The binder covered a face of the β-sheet of small ribosomal subunit protein uS11 from Thermosipho africanus, along with neighbouring loops and a helical edge. This surface mixed exposed hydrophobic side chains with several lysines.

Target sequence: MAKKTRRVVKRKKKLTVDRGVVHIKSTYNNTIITLTDPDGKVITWGSGGTAGFQGTRKGTPYAAQLAADQVAKEAVKLGMKKVDILVKGPGSGREAAIRTFQAAGLEIGVIKDVTPIPFNGCRPKKKRV

Starting minibinder, 63 residues: DSYEEAEEVAKQIIEEVKQEEPNASPDEFMYYVFKRLMEFLKENGDYDAEPFLDLLLEELENQ

Predicted starting complex, target first:
Amino acid sequence: MAKKTRRVVKRKKKLTVDRGVVHIKSTYNNTIITLTDPDGKVITWGSGGTAGFQGTRKGTPYAAQLAADQVAKEAVKLGMKKVDILVKGPGSGREAAIRTFQAAGLEIGVIKDVTPIPFNGCRPKKKRV
Amino acid sequence: DSYEEAEEVAKQIIEEVKQEEPNASPDEFMYYVFKRLMEFLKENGDYDAEPFLDLLLEELENQ
């Protein structure tokens, strides 16, 4: 059951996948790449683990490149032509992932670093609701 | 309040993975949580993925 506020989040319907948003989330141990439509609906995803790496290699730039390649290939299969890139996190794989999307033939629109700044409220968000 | 819903869903998924995979390493745990979250978001296409991805990234960073 959907418990969200019924805001303008749903005012736009996904009709085609000619444009999308790539979310590159990276940590020291992992790079996670998620392809969404412009409304944020998940289409496909990849990580170092899904690219066949096991153990400590999931966070390397090479693992990020392979994960990005898998996602980019799916985007091209869907007929996607242009993507905006949102990068979050300090990992080293983000540049490799961006180059991989360019090499796959996707036009890169906006590249934006959206790393959040933690509030100093003595509260990690994950601990407090 | 999409953040409240995202947090509740993420907590539920985390708890389910803890019960099903109690011996998972931190990397395996985060992978299982991520996988289930992505499956949830694909089934529930009305949700924005970004708040869920933000919460997941924060959990990964705290490992």

All structures and binding effects described here were computed, and none should be taken as an experimental result.

At the start, the binder's second helix lay across target I32, V42 and W45, while its third helix ran past target H23, K25 and K88. Each variant was made from, and compared with, the best design up to that point, called the parent sequence.

The first variant combined D to P at position 1, F to I at position 34 and P to F at position 51, and it ranked lower. Of the three original residues, only F34 had steadily touched the target, resting against I32 and W45. A β-branched isoleucine may have fitted that helical site poorly, but the variant could not be placed reliably, and either of the other substitutions could have contributed.

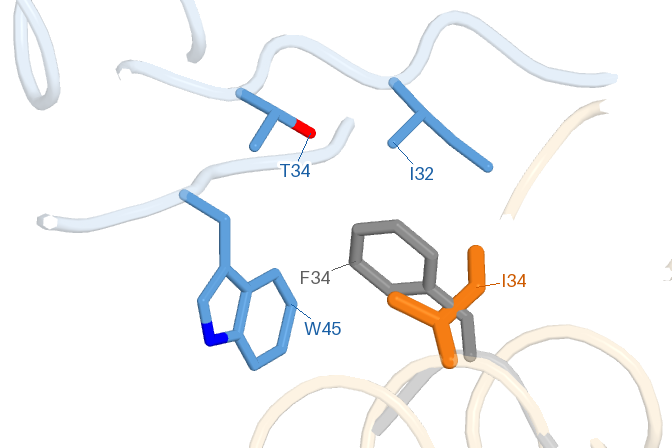
F to I at position 34, overlaid on the parent's pose near target I32, T34 and W45, with the old side chain gray, the new one orange and target residues blue. Here and below, any dashes link polar atoms that lie close in one sampled model; the text goes by what most predictions agree on, which may be fewer bonds.

With D to E at position 27 and L to F at position 41, predicted binding was weaker. In the second helix, binder D27 had leaned on target K58, and binder L41 on target V42. Both substitutions kept the general chemistry while adding size, so crowding was possible, though there was no dependable pose to confirm it.

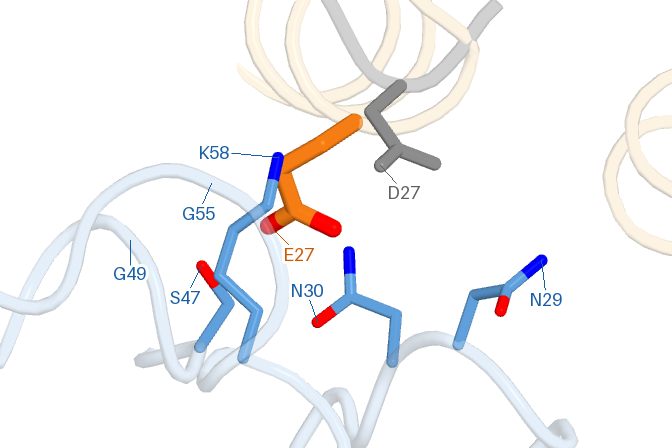
D to E at position 27, overlaid on the parent's pose near target N30, G55 and K58.

Changing K to W at position 11 and Y to Q at position 47 was predicted to be deleterious. Binder K11 had only grazed target V129, and binder Y47 had brushed target K4 and G40. Such marginal contacts did not explain the loss, and the variant's placement was uncertain.

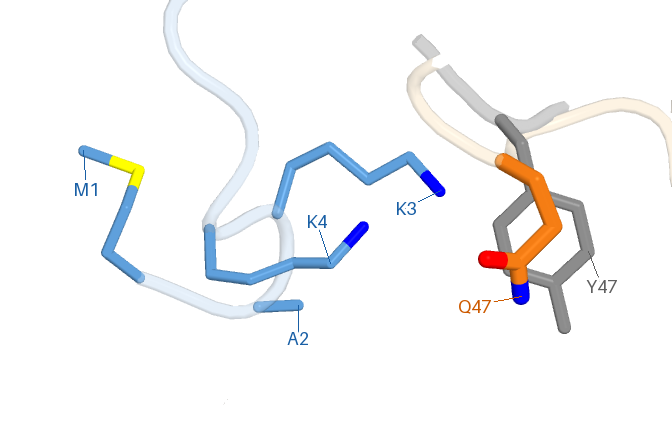
Y to Q at position 47, with target M1 through K4.

D to Q at position 46 together with A to V at position 49 was predicted to be neutral. Binder D46 and A49 had hydrogen-bonded to the backbone of target K4 and G40, respectively. No trustworthy complex showed what became of those bonds, and the parent sequence was kept.

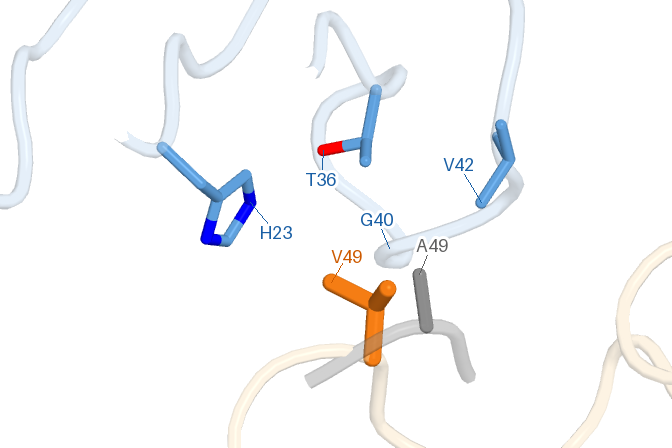
A to V at position 49, with target H23, T36, G40 and V42.

A variant carrying E to W at position 7, Y to F at position 31 and E to F at position 59 ranked about level with the parent sequence. Binder Y31 had rested on target W45 and T50, whereas the two glutamates had made little or no contact. The added aromatic surface brought no well-defined binding mode and was not retained.

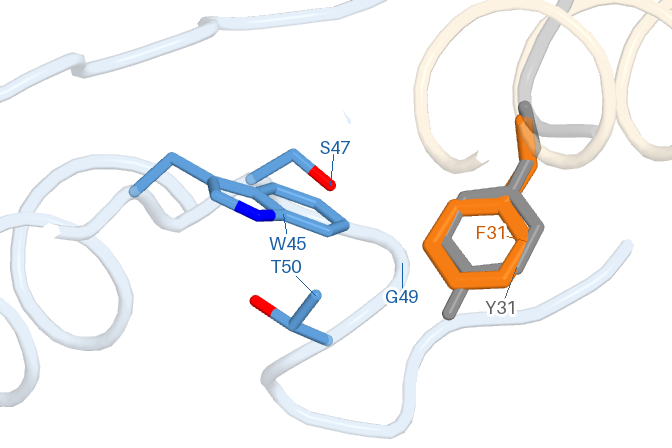
Y to F at position 31, with target W45, S47 and T50.

Substituting M to E at position 30 and Y to H at position 31 made predicted binding stronger. Binder M30 had lacked a steady partner, but the glutamate formed a hydrogen bond with target N30 and a salt bridge with target K58. The histidine only skimmed target W45 and T50, and as the binder shifted, its L53 and L57 lost touch with target H23 and T27, respectively. The new polar pairing plausibly outweighed the lost packing, although neither substitution was tested alone. Both entered the parent sequence.

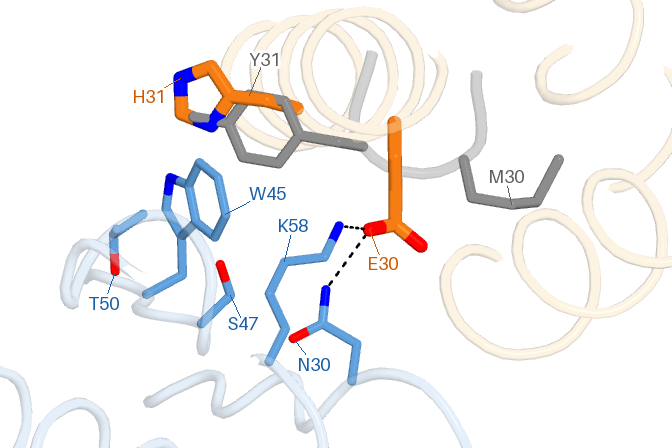
M to E at position 30 and Y to H at position 31, with target N30, W45, T50 and K58.

E to N at position 30 plus A to N at position 49 ranked far lower. A neutral asparagine could not reproduce the salt bridge from binder E30 to target K58, and may have been too short to reach target N30. The other asparagine put a polar group where binder A49 had bonded, backbone to backbone, with target G40. Without a credible pose, the two effects remained conjecture.

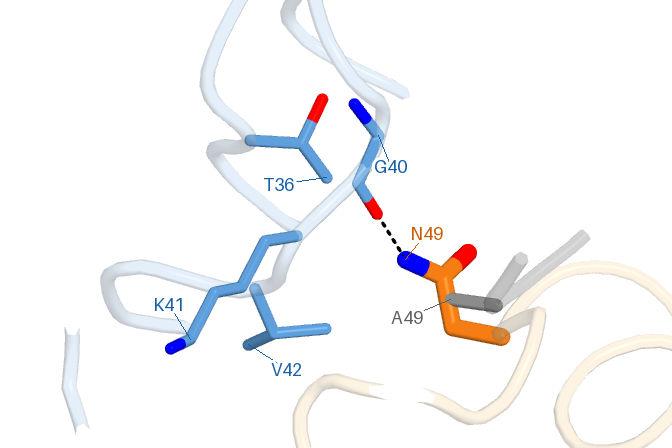
A to N at position 49, with target T36, G40, K41 and V42.

After M to Y at position 38 and D to Y at position 54, predicted binding was much weaker. The flexible binder M38 had fitted among target T34, V42 and W45, while binder D54 had formed salt bridges with target K25 and K88. The variant had no reliable placement, perhaps because it removed that charge while forcing a rigid ring into the methionine's space.

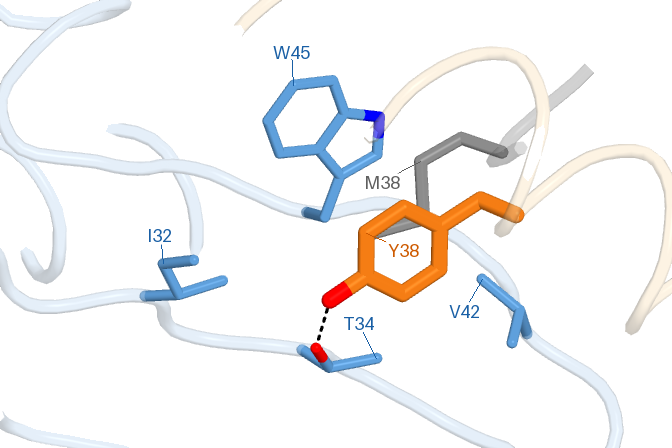
M to Y at position 38, with target I32, T34, V42 and W45.

The combination of F to L at position 34, A to V at position 49 and E to F at position 50 was predicted to be beneficial. Binder E50 had hydrogen-bonded to target H23 and paired with target K25. In a shifted pose, the phenylalanine spread over target H23, I24, K25, L86, V87, K88 and V114, where hydrophobic residues and the aliphatic stems of lysines could accommodate a ring. Binder V49 exchanged the backbone bond to target G40 for packing against target H23 and T34, and binder L34 still met target I32 and W45. Elsewhere, binder D46 gained a backbone bond to target D39, and binder L53 left target T34. The phenylalanine seemed the likeliest contributor, but it was not isolated here, and all three substitutions were carried forward.

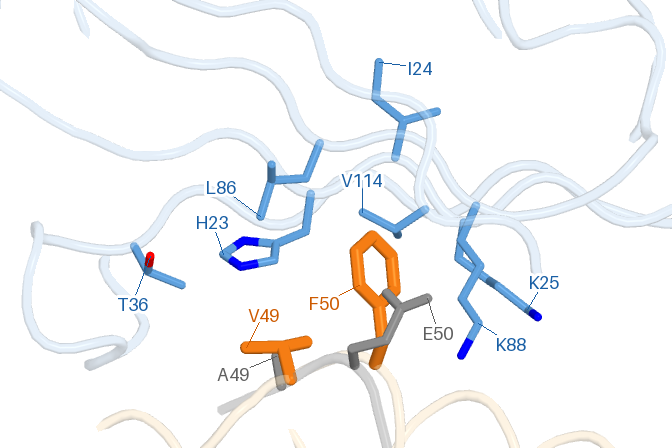
E to F at position 50 and A to V at position 49, with the old binder overlaid on the new pose near target H23, K25, L86, K88 and V114.

Next came K to F at position 42, V to Q at position 49 and L to M at position 57, which ranked lower. The binder moved, and its residue 42 touched target K41 instead of V42. Binder Q49 lost the valine's contacts with target H23 and T34, binder M57 kept target I32 but not K25, and the backbone bond to target D39 disappeared. The cost probably reflected this general thinning of the interface.

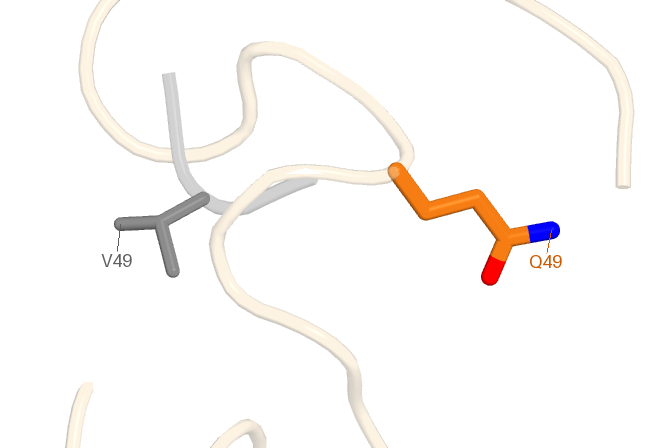
V to Q at position 49, with the old binder overlaid on the new pose.

K to R at position 42, G to P at position 45 and L to I at position 53 together strengthened predicted binding. Where the lysine had simply rested on target V42, binder R42 lay against target K41 and V42 and hydrogen-bonded to the backbone of target V42 and I43. Binder P45 settled onto target G40 and K41, a loop the glycine had hardly reached, and may also have stiffened its own turn. Binder I53 kept the leucine's partners, target K25 and I32. These gains apparently outweighed losing the bond to target D39 and the packing of binder M38 and L41 against target V42. This variant became the parent sequence.

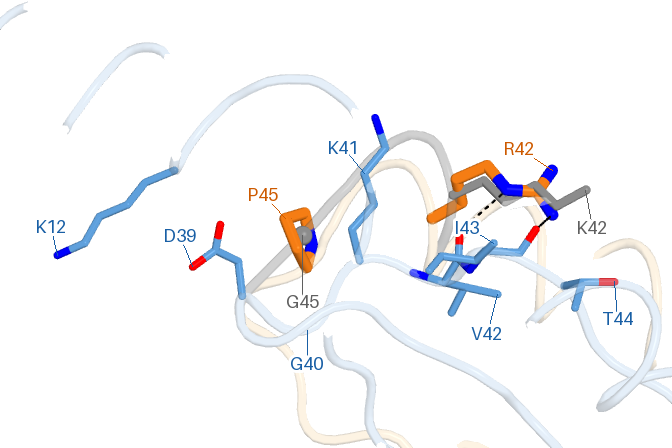
K to R at position 42 and G to P at position 45, with target G40, K41, V42 and I43.

Pairing L to Q at position 41 with P to V at position 45 was predicted to be strongly deleterious. Binder Q41 gained a hydrogen bond to the backbone of target G40 and, along with binder M38, closed in on target V42. However, binder V45 held only target K41, binder K35 came off target W45, and binder F50 came off target K25. Removing the proline may have loosened the loop that positioned both helices.

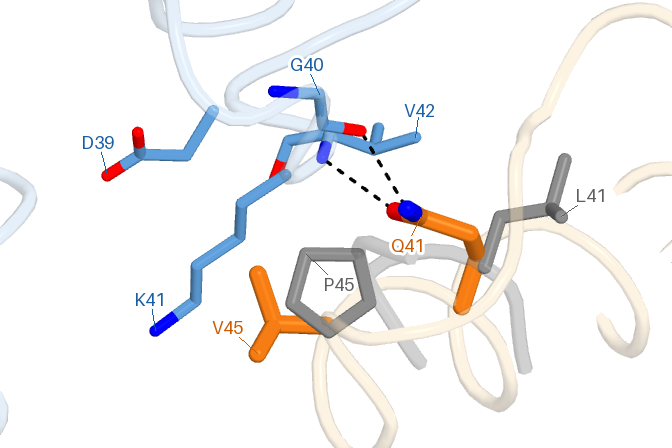
L to Q at position 41 and P to V at position 45, with target D39 through V42.

With K to R at position 35 and D to E at position 54, predicted binding was essentially unchanged. Binder R35 still lay on target W45, and binder E54 still bridged target K25 and K88, although binder L57 lost its contacts with target K25 and I32. Both sites appeared to tolerate a larger side chain of the same charge. The parent sequence stayed as it was.

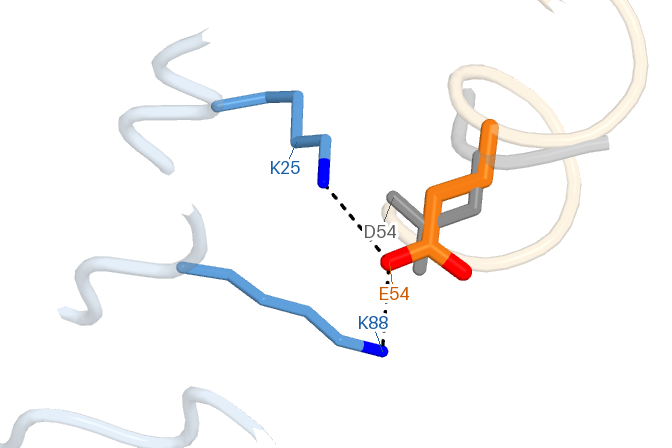
D to E at position 54, with target K25 and K88.

The variant with R to K at position 42 and F to D at position 50 ranked much lower. Binder D50 touched and hydrogen-bonded to target H23 but left the rest of the phenylalanine's patch uncovered. Binder K42 kept target V42 while giving up the arginine's backbone bonds and its contact with target K41. Both losses probably mattered, and renewed packing of binder L41 against target V42 did not make up for them.

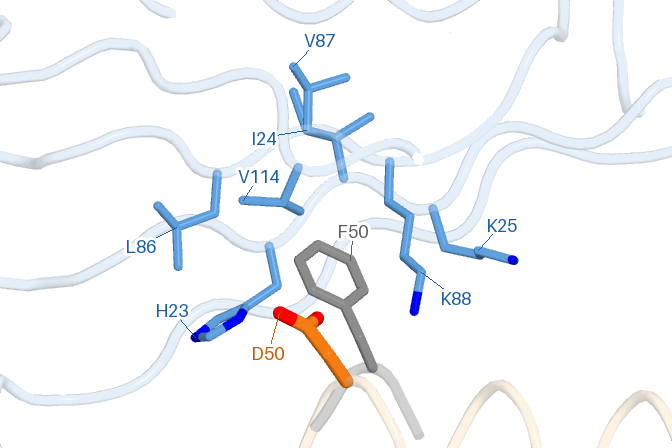
F to D at position 50, with target H23, K25, L86, K88 and V114.

L to A at position 41 and D to A at position 54 left predicted binding far weaker. Binder residue 41 only brushed target V42 before and after, whereas the alanine at 54 removed the salt bridges to target K25 and K88. That pointed to the lost charge, though the leucine might also have supported the binder's fold. Binder K35, R42 and V49 also lost contact with target W45, K41 and T34, respectively.

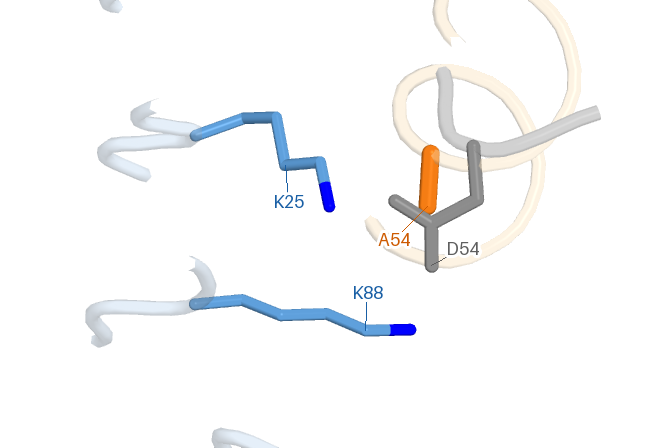
D to A at position 54, with target K25 and K88.

Introducing E to R at position 8 and F to L at position 29 gave a variant that ranked higher. Neither position, in the first and second helices respectively, touched the target steadily before or after, so the contacts did not explain the gain. An effect on the binder's own fold was possible. Both substitutions were kept.

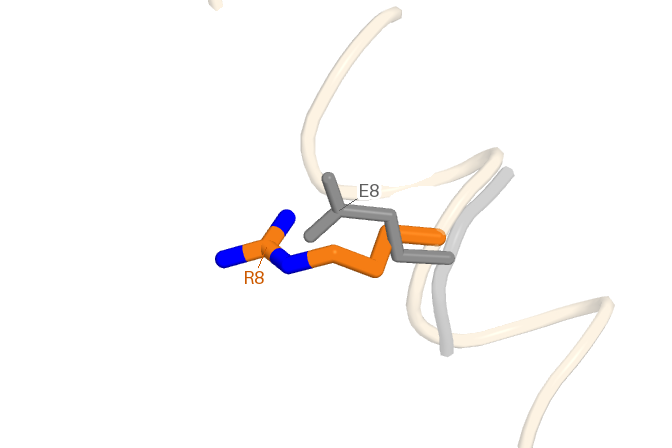
E to R at position 8 of the binder.

H to Y at position 31, D to W at position 54 and E to Y at position 61 were jointly predicted to be highly deleterious. In a shifted pose, binder Y31 reached target T50 as well as W45, binder L41 regained target V42, and binder residue 61 remained without a partner. Binder W54 lay against target K25, but the salt bridges to target K25 and K88 were gone. As in the other variants lacking an acid there, the missing charge was a likely cause.

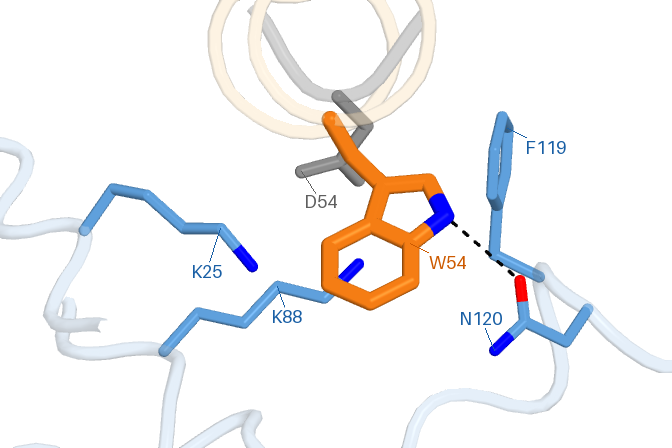
D to W at position 54, with target K25, K88, F119 and N120.

The best design overall was the variant that added R8 and L29 to the already accepted E30, H31, L34, R42, P45, V49, F50 and I53. It ranked far higher than the starting design, and its interface was predicted with confidence.

Final sequence: DSYEEAERVAKQIIEEVKQEEPNASPDELEHYVLKRLMEFLRENPDYDVFPFIDLLLEELENQ

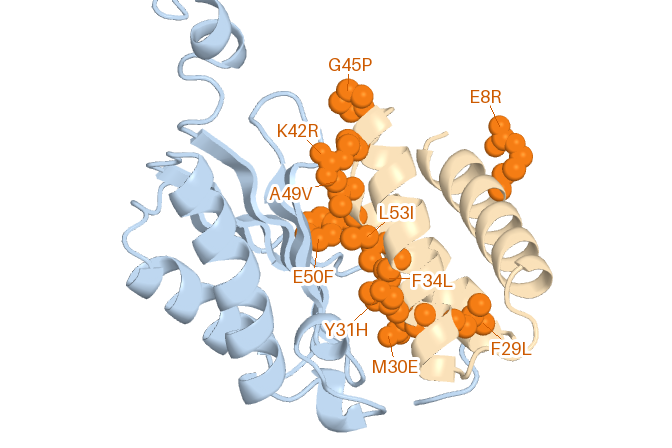
The final complex, with the target pale blue, the binder pale orange and side chains that differ from the start shown as orange spheres.

For this target, the predictions favored a hydrophobic centre flanked by acids facing the lysines. On one side, binder D27 and E30 paired with target K58. On the other, binder position 54 bridged target K25 and K88, with aspartate or glutamate serving about equally. Between them, the favored design placed an aromatic ring at position 50 on the patch around target H23, L86 and V114, and aliphatic side chains at 34, 38, 49, 53 and 57 across the sheet around target I32 and T34. Binder H31, L34, K35 and M38 surrounded target W45, while arginine at 42 and proline at 45 held the target stretch from G40 to I43.

The predictions disfavored variants that removed the acid at 30 or 54, put polar residues at 49, replaced F50, R42 or P45, or placed a tyrosine at 38. Because substitutions always came in groups, these preferences were inferences, and the most consistently supported was to keep a negative charge at binder position 54.